Researcher: The target is an HPt domain-containing protein from Chitinophaga, possibly just one domain of it, and the binder is a nanobody.

Target sequence: MISIPFDERLDTAILNRVYAGNAQYAEHIFAHYLEGIDQYLTQITVSMKNCDYKQGAITSHLLVNWMNGVGLTELQPILKTMEEQFQQGKKEDLPQSLAALTAAEKEKRPIVEAQHIRLQELLSMR

Starting nanobody: QVQLQESGGGLVQAGGSLRLSCAASGSSITNARVGWYRQAPGKQREFVAISLFGLPYYAGSVKGRFTISRDNAKNTVYLQMNSLEPEDTAVYYCNVLDGGVEYWGQGTQVTVSA

Here is the predicted structure of the unmutated complex.
Amino acid sequence: MISIPFDERLDTAILNRVYAGNAQYAEHIFAHYLEGIDQYLTQITVSMKNCDYKQGAITSHLLVNWMNGVGLTELQPILKTMEEQFQQGKKEDLPQSLAALTAAEKEKRPIVEAQHIRLQELLSMR
Amino acid sequence: QVQLQESGGGLVQAGGSLRLSCAASGSSITNARVGWYRQAPGKQREFVAISLFGLPYYAGSVKGRFTISRDNAKNTVYLQMNSLEPEDTAVYYCNVLDGGVEYWGQGTQVTVSA
Repeated sequence: MISIPFDERLDTAILNRVYAGNAQYAEHIFAHYLEGIDQYLTQITVSMKNCDYKQGAITSHLLVNWMNGVGLTELQPILKTMEEQFQQGKKEDLPQSLAALTAAEKEKRPIVEAQHIRLQELLSMR
Repeated sequence: QVQLQESGGGLVQAGGSLRLSCAASGSSITNARVGWYRQAPGKQREFVAISLFGLPYYAGSVKGRFTISRDNAKNTVYLQMNSLEPEDTAVYYCNVLDGGVEYWGQGTQVTVSA
């Protein structure tokens, strides 16, 4: 099995388990994340502002799996905390958690973007 | 915690079909990475199929014959296996990766006779 060169700033152990050496599948999933992530971040923000706690919890849970798909497992604690805050109606805590999630994803997104380009380059080498 | 229970295995003649089911309980598996692996006697467990975000991927040996799917309302993952060959004989395991935690079923035996 050919090893995909994942950036060590990402969780390479989970990425190797998810993709099992299939660079084309990894490229498709990374592209999917980059196309859709802003929509999900907006959705969780709207859920917070509208006090839609059921939807906020669902979106927080969903985002954990999105982050795992691109190796951002370090964001899981923030998302699990947010899921619990939505479930418990802890509206005073949600703005701080959402700000932390948003800042962390913004900091890490360039790494995901660079990894996506690396995957495209790998695939173009045949 | 997610608990997985496979079913649908059995004995089938070459060329036949089976549909495996994997019922999940304890938590919703919507948007989890779901998959099927198999292990033949004396061999290492091998990848069969996975699906993440509705994007499936198959091992080369089963591509075009097997289809992974899920029914979110039933919290169940399926593997439709067509055009079965004796080489497909193995214990098939359901696998779910959710929230960074990997879960496995107990396995279901598939035996394909010539």

Where does the nanobody sit?

Modeller: Against a mostly helical surface that includes target R17, V18, Y25, I29, H61, L62, N65 and W66. Numbering is sequential along each chain, without an antibody scheme. Every structure and outcome here is computed, with effects on binding inferred from predicted complexes rather than measured.

Researcher: The first step edits the nanobody with R33N/Y57F/G99D. In CDR1, R33 hydrogen-bonds to the target R17 backbone and touches V18. In CDR2, Y57 bonds to target N22, and in CDR3, G99's backbone bonds to target N65. What happens?

Modeller: It ranks lower than the start, which remains the running best. No reliable placement emerges, so contacts cannot identify the culprit.

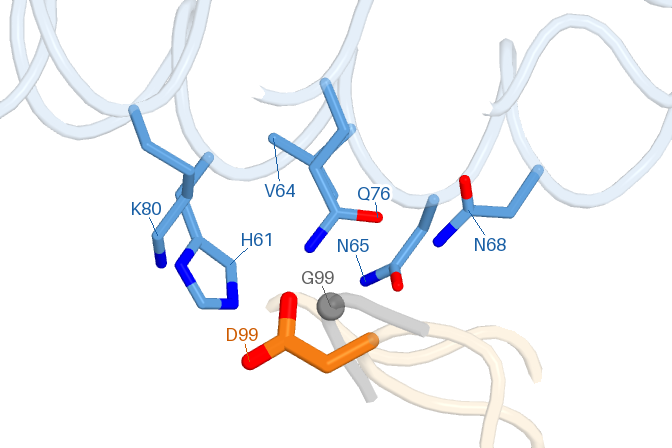
G99D near target H61, N65 and N68, with the old side chain gray, the new one orange and target residues blue. Each close-up shows one of several predicted models, with close polar atoms joined by dashes; the discussion ignores those that don't recur across predictions.

Researcher: What about R33F/L52F? L52, in CDR2, touches target I29 and makes a backbone bond to Y25.

Modeller: This ranks higher and becomes the running best. F33 lies against target V18, Y25, N68 and G69, while F52 keeps leucine's contacts and adds N65 and W66. The two rings probably fill this largely nonpolar surface better, though their contributions cannot be separated.

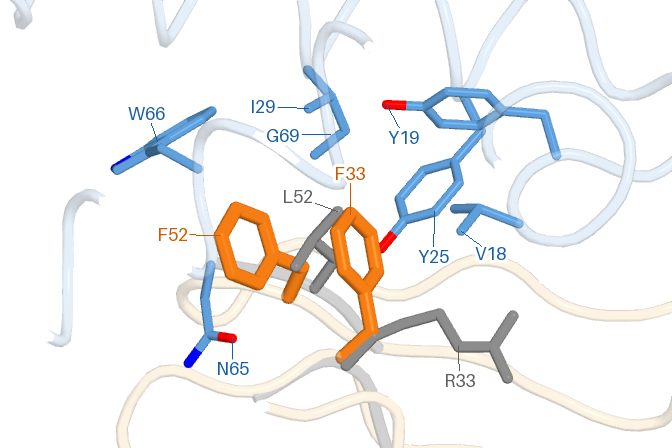
L52F and R33F with target V18, Y25, I29 and W66.

Researcher: Next is F53M/L97I/D98V. F53 now touches target Y40, L62 and W66, L97 touches I14 and N68, and D98 hydrogen-bonds to H61 and N65.

Modeller: The result ranks lower. M53 and I97 retain most contacts, but V98 only grazes target N65. Losing aspartate's hydrogen bonds is the likeliest cost.

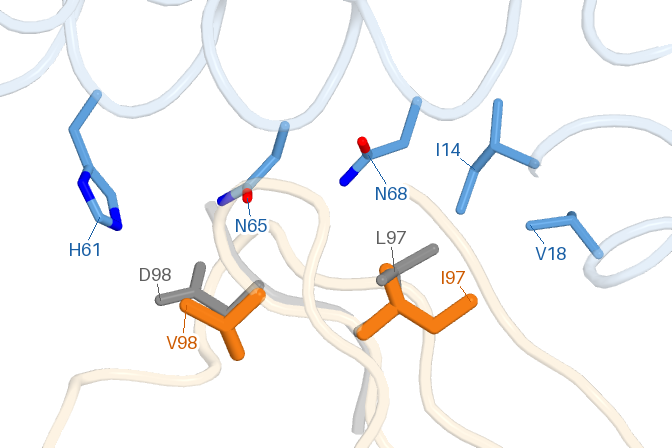
L97I and D98V with target I14, H61, N65 and N68.

Researcher: And A32N/L55F? A32 skims target N65, while L55 rests against I29 and H32, its backbone bonded to Y25.

Modeller: That also ranks lower. F55 keeps leucine's contacts and N32 adds little. Binder N31 loses target L62 and N65, and D98 loses H61, suggesting that asparagine disturbs its surroundings.

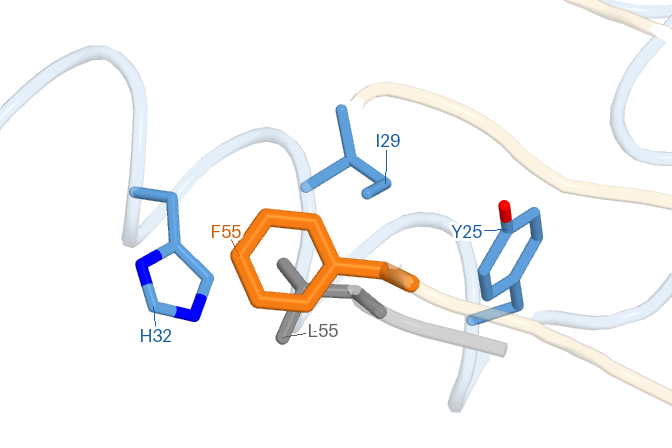
L55F with target Y25, I29 and H32.

Researcher: How does N31G/F53M/L55F fare? N31 touches target L62 and makes a backbone bond to N65. F53 and L55 sit as before.

Modeller: It ranks higher, and all three edits carry forward. G31 keeps the backbone bond, M53 holds target L62 and W66, and F55 adds H28. Broader coverage of that helix may help. F53M and L55F both appeared in losing steps, so the accompanying edits evidently matter.

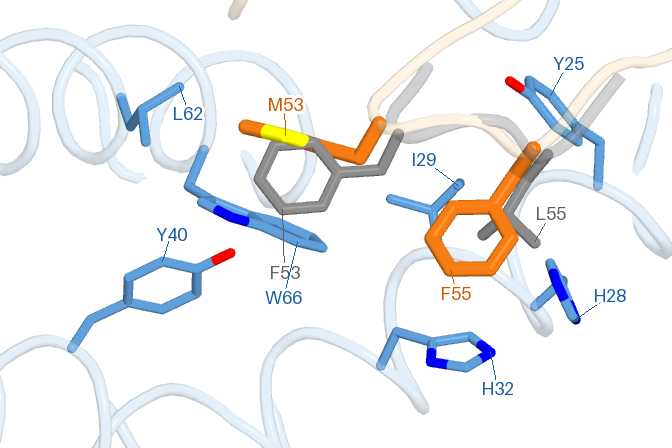
L55F and F53M with target H28, I29, H32, L62 and W66.

Researcher: Now F52V/M53F/P56F. F52 spans target I29, N65 and W66, M53 meets L62 and W66, and P56 brushes Y25.

Modeller: The design ranks far lower. V52 touches only target Y25, and F56 finds no lasting partner. F53 takes over the contacts of F52, but apparently cannot compensate from next door.

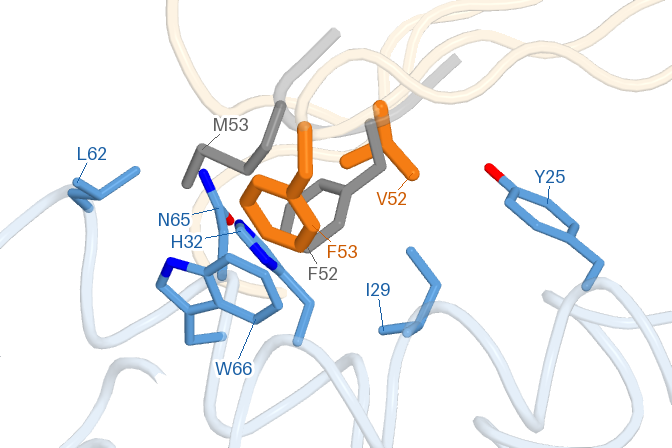
F52V and M53F with target Y25, I29, N65 and W66.

Researcher: What of F55Y/E102A? F55 covers target H28, I29 and H32, and E102, in CDR3, forms a salt bridge with R17.

Modeller: Lower than the running best. Y55 loses target I29 and the backbone bond to Y25, while alanine cannot pair with R17. Either loss could explain it.

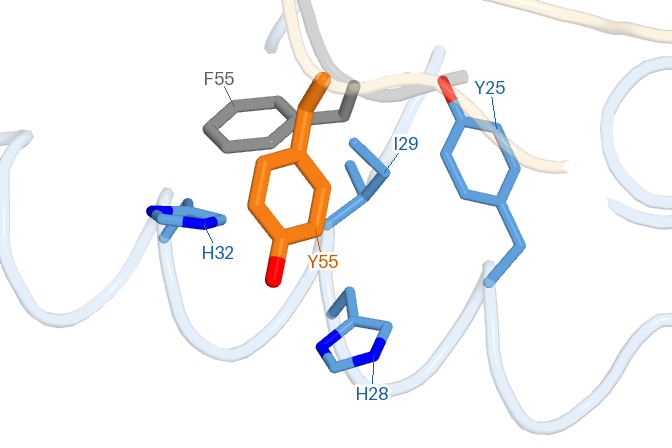
F55Y with target Y25, H28, I29 and H32.

Researcher: Then G31V/E102W, replacing the glycine bonded to target N65 and the glutamate paired with R17?

Modeller: This pair ranks lower. V31 adds target H61 and L62, and W102 leans on R17 and V18. The extra surface seems a poor trade for the salt bridge, though binder F33 and M53 also lose contacts.

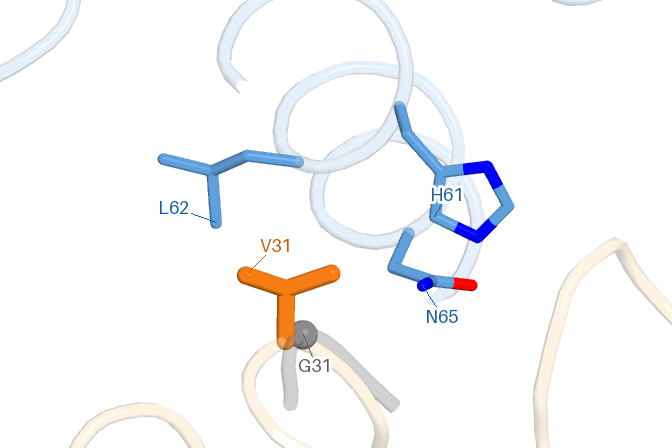
G31V with target H61, L62 and N65.

Researcher: Consider I50M/L97S/E102W. I50 touches target Y25, L97 touches I14 and N68, and E102 has its bridge to R17.

Modeller: Here the design ranks far lower. M50 still meets target Y25, but S97 makes no stable contact and W102 meets only V18. CDR3 probably suffers from losing both a hydrophobic contact and its charge pairing.

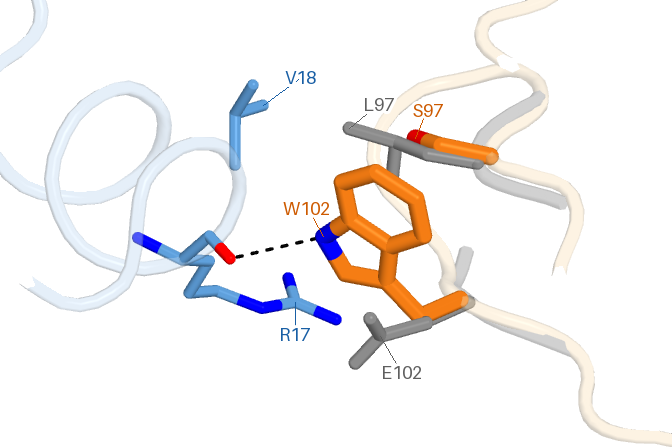
E102W and L97S with target R17 and V18, the old binder overlaid on the new pose.

Researcher: How about G31F/S51G/F55M? G31 bonds to target N65, S51 grazes Y25, and F55 covers H28, I29 and H32.

Modeller: It ranks about level, so the running best stays. F31 keeps the backbone bond and touches target I58 and L62, while G51 changes little. M55 preserves the ring's contacts and adds W66, suggesting that position 55 need not be aromatic.

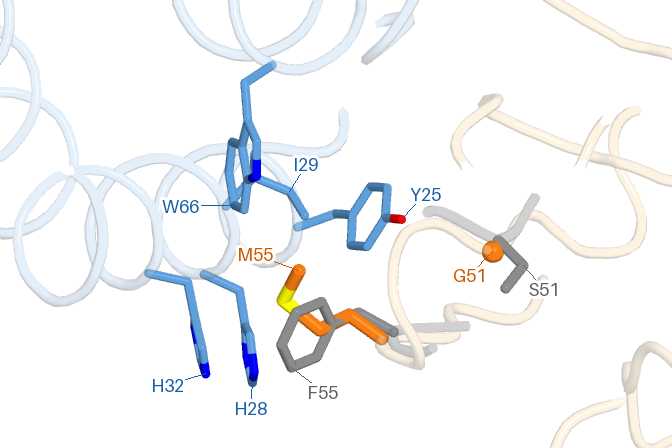
F55M and S51G with target Y25, H28, I29, H32 and W66.

Researcher: Next comes L97I/G100S. L97 meets target I14 and N68, and G100 lightly touches N68 and Q76.

Modeller: This one ranks higher, giving a new running best. I97 meets target I14 and R17, while S100 just brushes Q76. Binder N95 and framework Y37 gain hydrogen bonds to R17, and G99's backbone trades target K80 for N68. The benefit may be indirect, through CDR3 settling around R17.

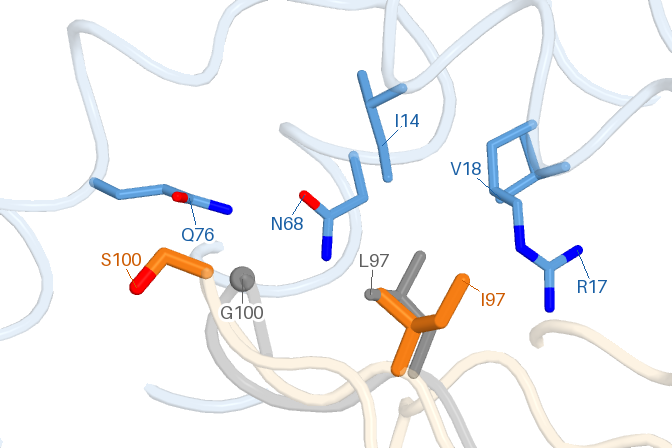
L97I and G100S with target I14, R17, N68 and Q76.

Researcher: And A32E/F33M? A32 skims target N65, and F33 lies against V18, N68 and G69.

Modeller: That ranks far lower. M33 retains only target V18, E32 gains little, and binder F55 loses H28 and I29. Methionine may be a poor substitute for the broad ring, although the added charge could also hurt.

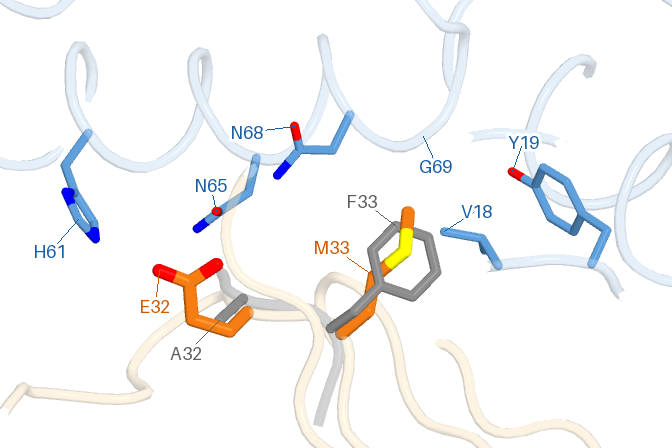
F33M and A32E with target V18, N65, N68 and G69.

Researcher: What does F55Q/Y57M/S100T do? F55 covers target H28, I29 and H32, Y57 bonds to N22 and touches Y25, and S100 brushes Q76.

Modeller: It ranks lower. Q55 bonds to target H28 but gives up I29 and H32, and M57 loses N22. T100's backbone bonds to R17, while binder Y37 and N95 release it. The new polar contacts seem not to repay those losses.

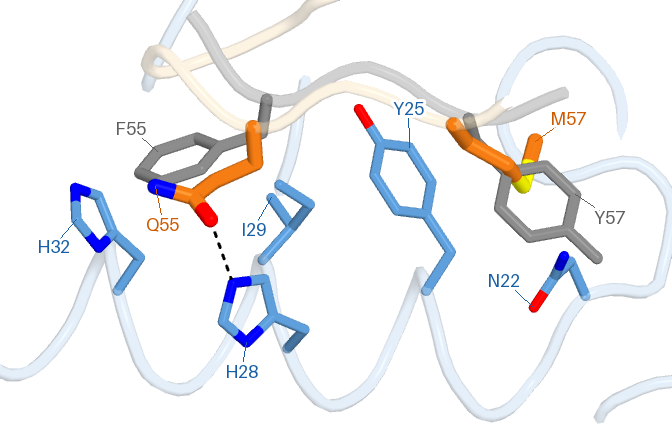
F55Q and Y57M with target N22, Y25, H28, I29 and H32.

Researcher: Now T30Q/Y57F. T30 grazes target H61, L62 and N65, and Y57 has its bond to N22.

Modeller: The ranking is lower again. Q30 stays peripheral. F57 touches target N22, Q24 and Y25 but lacks the hydroxyl for the hydrogen bond, a plausible cause.

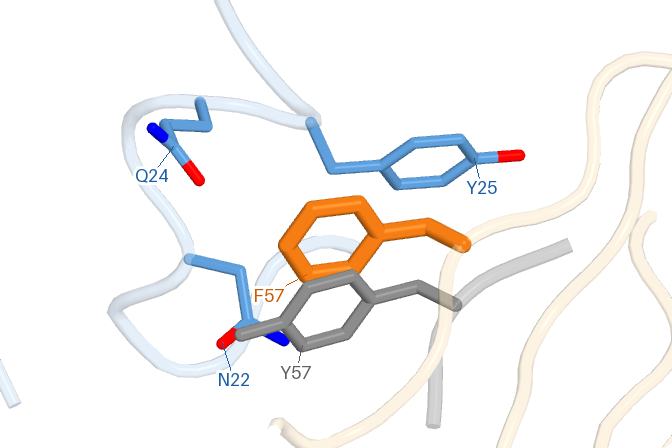
Y57F with target N22, Q24 and Y25.

Researcher: What about I97L/G99Q/S100R? I97 meets target I14 and R17, G99's backbone bonds to N65 and N68, and S100 brushes Q76.

Modeller: Together they rank lower. Q99 reaches target H61 and V64, and R100 reaches I14, N68 and T73. However, L97 has only glancing contacts and binder Y37 loses R17. The longer side chains may displace the loop.

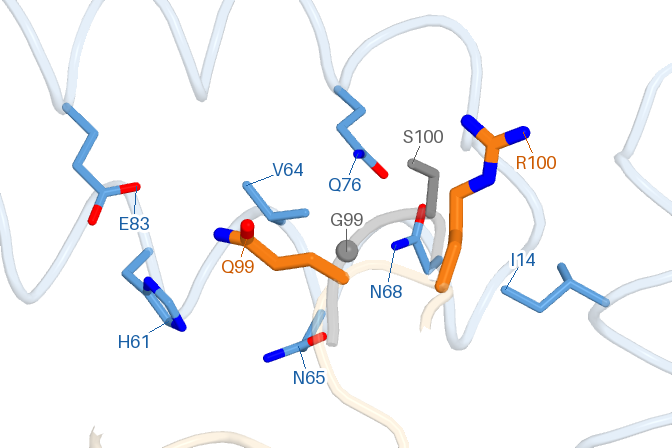
G99Q and S100R with target I14, H61, V64 and N68.

Researcher: Then F52D/G99N? F52 spans target I29, N65, W66 and G69, and G99 has those two backbone bonds.

Modeller: This ranks far lower, with no dependable model of the complex. Burying a charge beside target I29 and W66 would be costly, but there are no contacts to confirm that explanation.

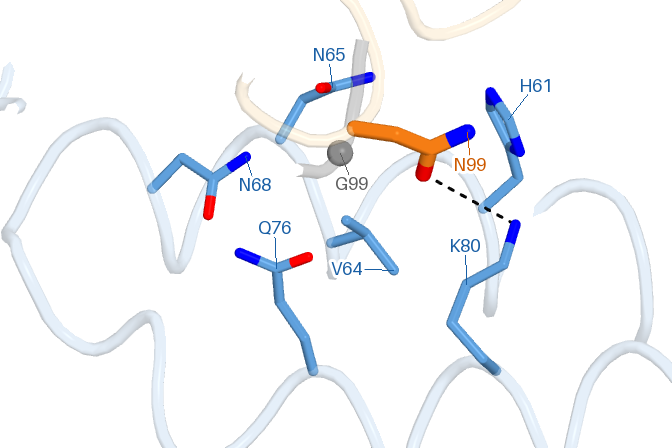
G99N with target H61, V64, N65 and N68.

Researcher: How does I50N/F52V compare? I50 rests on target Y25, and F52 spans I29, N65, W66 and G69.

Modeller: It ranks lower. N50 gains a hydrogen bond to target Y25. V52 touches V18, Y25 and I29, but appears too short to reach N65, W66 and G69.

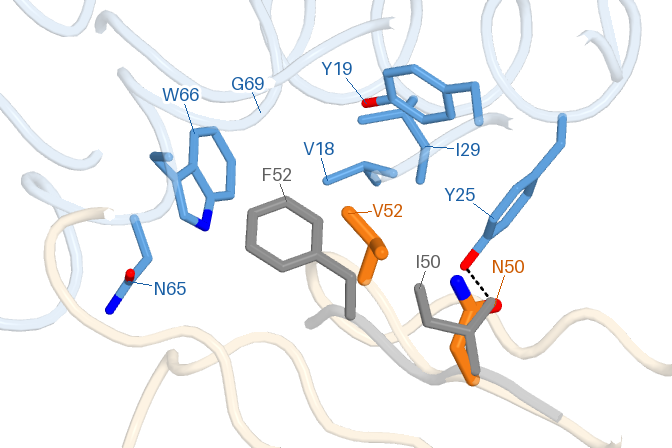
F52V and I50N with target V18, Y25, I29 and W66.

Researcher: And F52N/N95D? F52 fills that same patch, and N95 hydrogen-bonds to target R17.

Modeller: Far lower than the running best. N52 keeps only the backbone bond to target Y25. D95 makes no lasting contact, although its charge might seem to suit R17. Lost packing and a lost hydrogen bond probably both contribute.

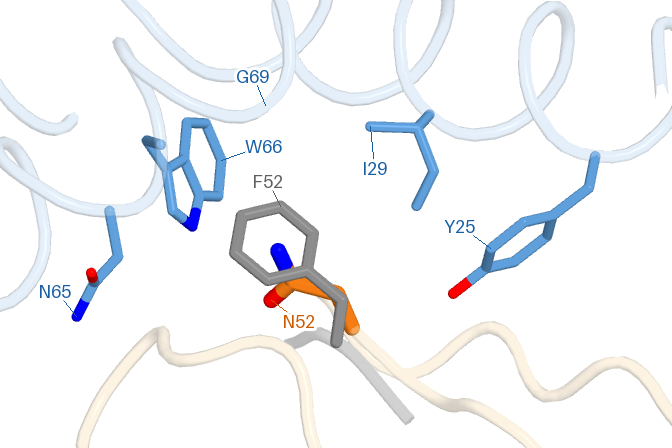
F52N with target Y25, I29, N65 and W66.

Researcher: What about A32K/F52L, where A32 skims target N65 and F52 reaches I29, N65, W66 and G69?

Modeller: The design ranks far lower and cannot be placed reliably. Leucine was accommodated in the starting nanobody, which casts suspicion on lysine, but neither edit is isolated.

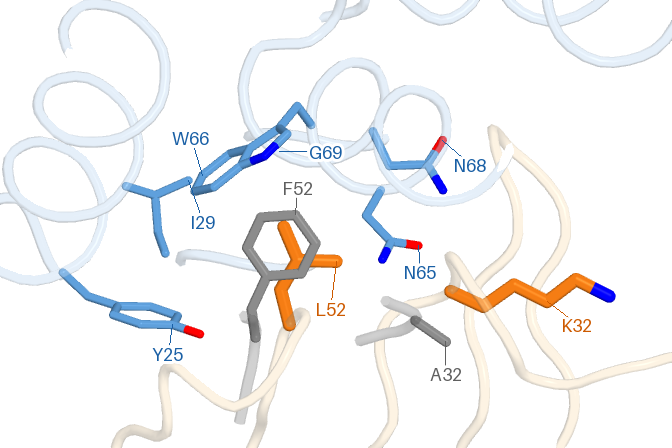
F52L and A32K with target Y25, I29, N65 and W66.

Researcher: Which design is best overall?

Modeller: The one carrying N31G/R33F/L52F/F53M/L55F/L97I/G100S. It ranks far higher than the start and has a confidently predicted interface, though whether it really binds is unknown.

Final nanobody: QVQLQESGGGLVQAGGSLRLSCAASGSSITGAFVGWYRQAPGKQREFVAISFMGFPYYAGSVKGRFTISRDNAKNTVYLQMNSLEPEDTAVYYCNVIDGSVEYWGQGTQVTVSA

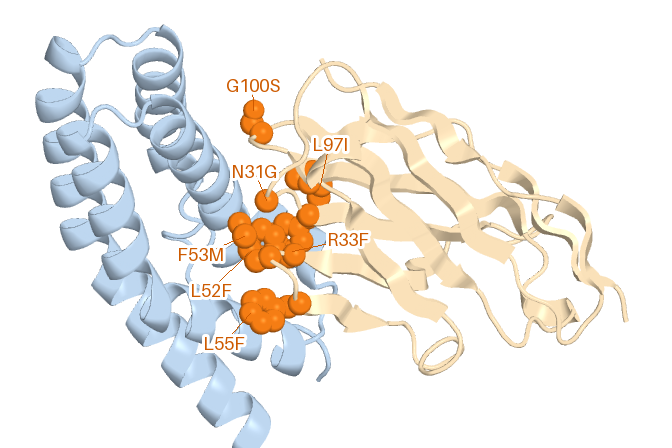
The final complex, with the target pale blue, the binder pale orange and side chains that differ from the start as orange spheres.

Researcher: So what does this target want from a binder?

Modeller: The predictions favor a hydrophobic centre with specific polar contacts around it. Binder F33 covers target V18, N68 and G69, and F52 covers I29, N65, W66 and G69. Beside them, M53 meets target L62 and W66, I50 meets Y25, and phenylalanine or perhaps methionine at 55 covers H28, I29 and H32.

Around that centre, they favor binder Y57 bonding to target N22, D98 bonding to H61 and N65, and glycine at 99 offering its backbone to N65 and N68. Target R17 is held by binder Y37, N95 and the negative charge of E102, with hydrophobic I97 alongside.

They disfavor smaller or polar residues at binder position 52, larger polar or charged ones at 32 and 99, and removing the polar groups at 57, 98 or 102. Since every step combines edits, these preferences are inferences from recurring patterns.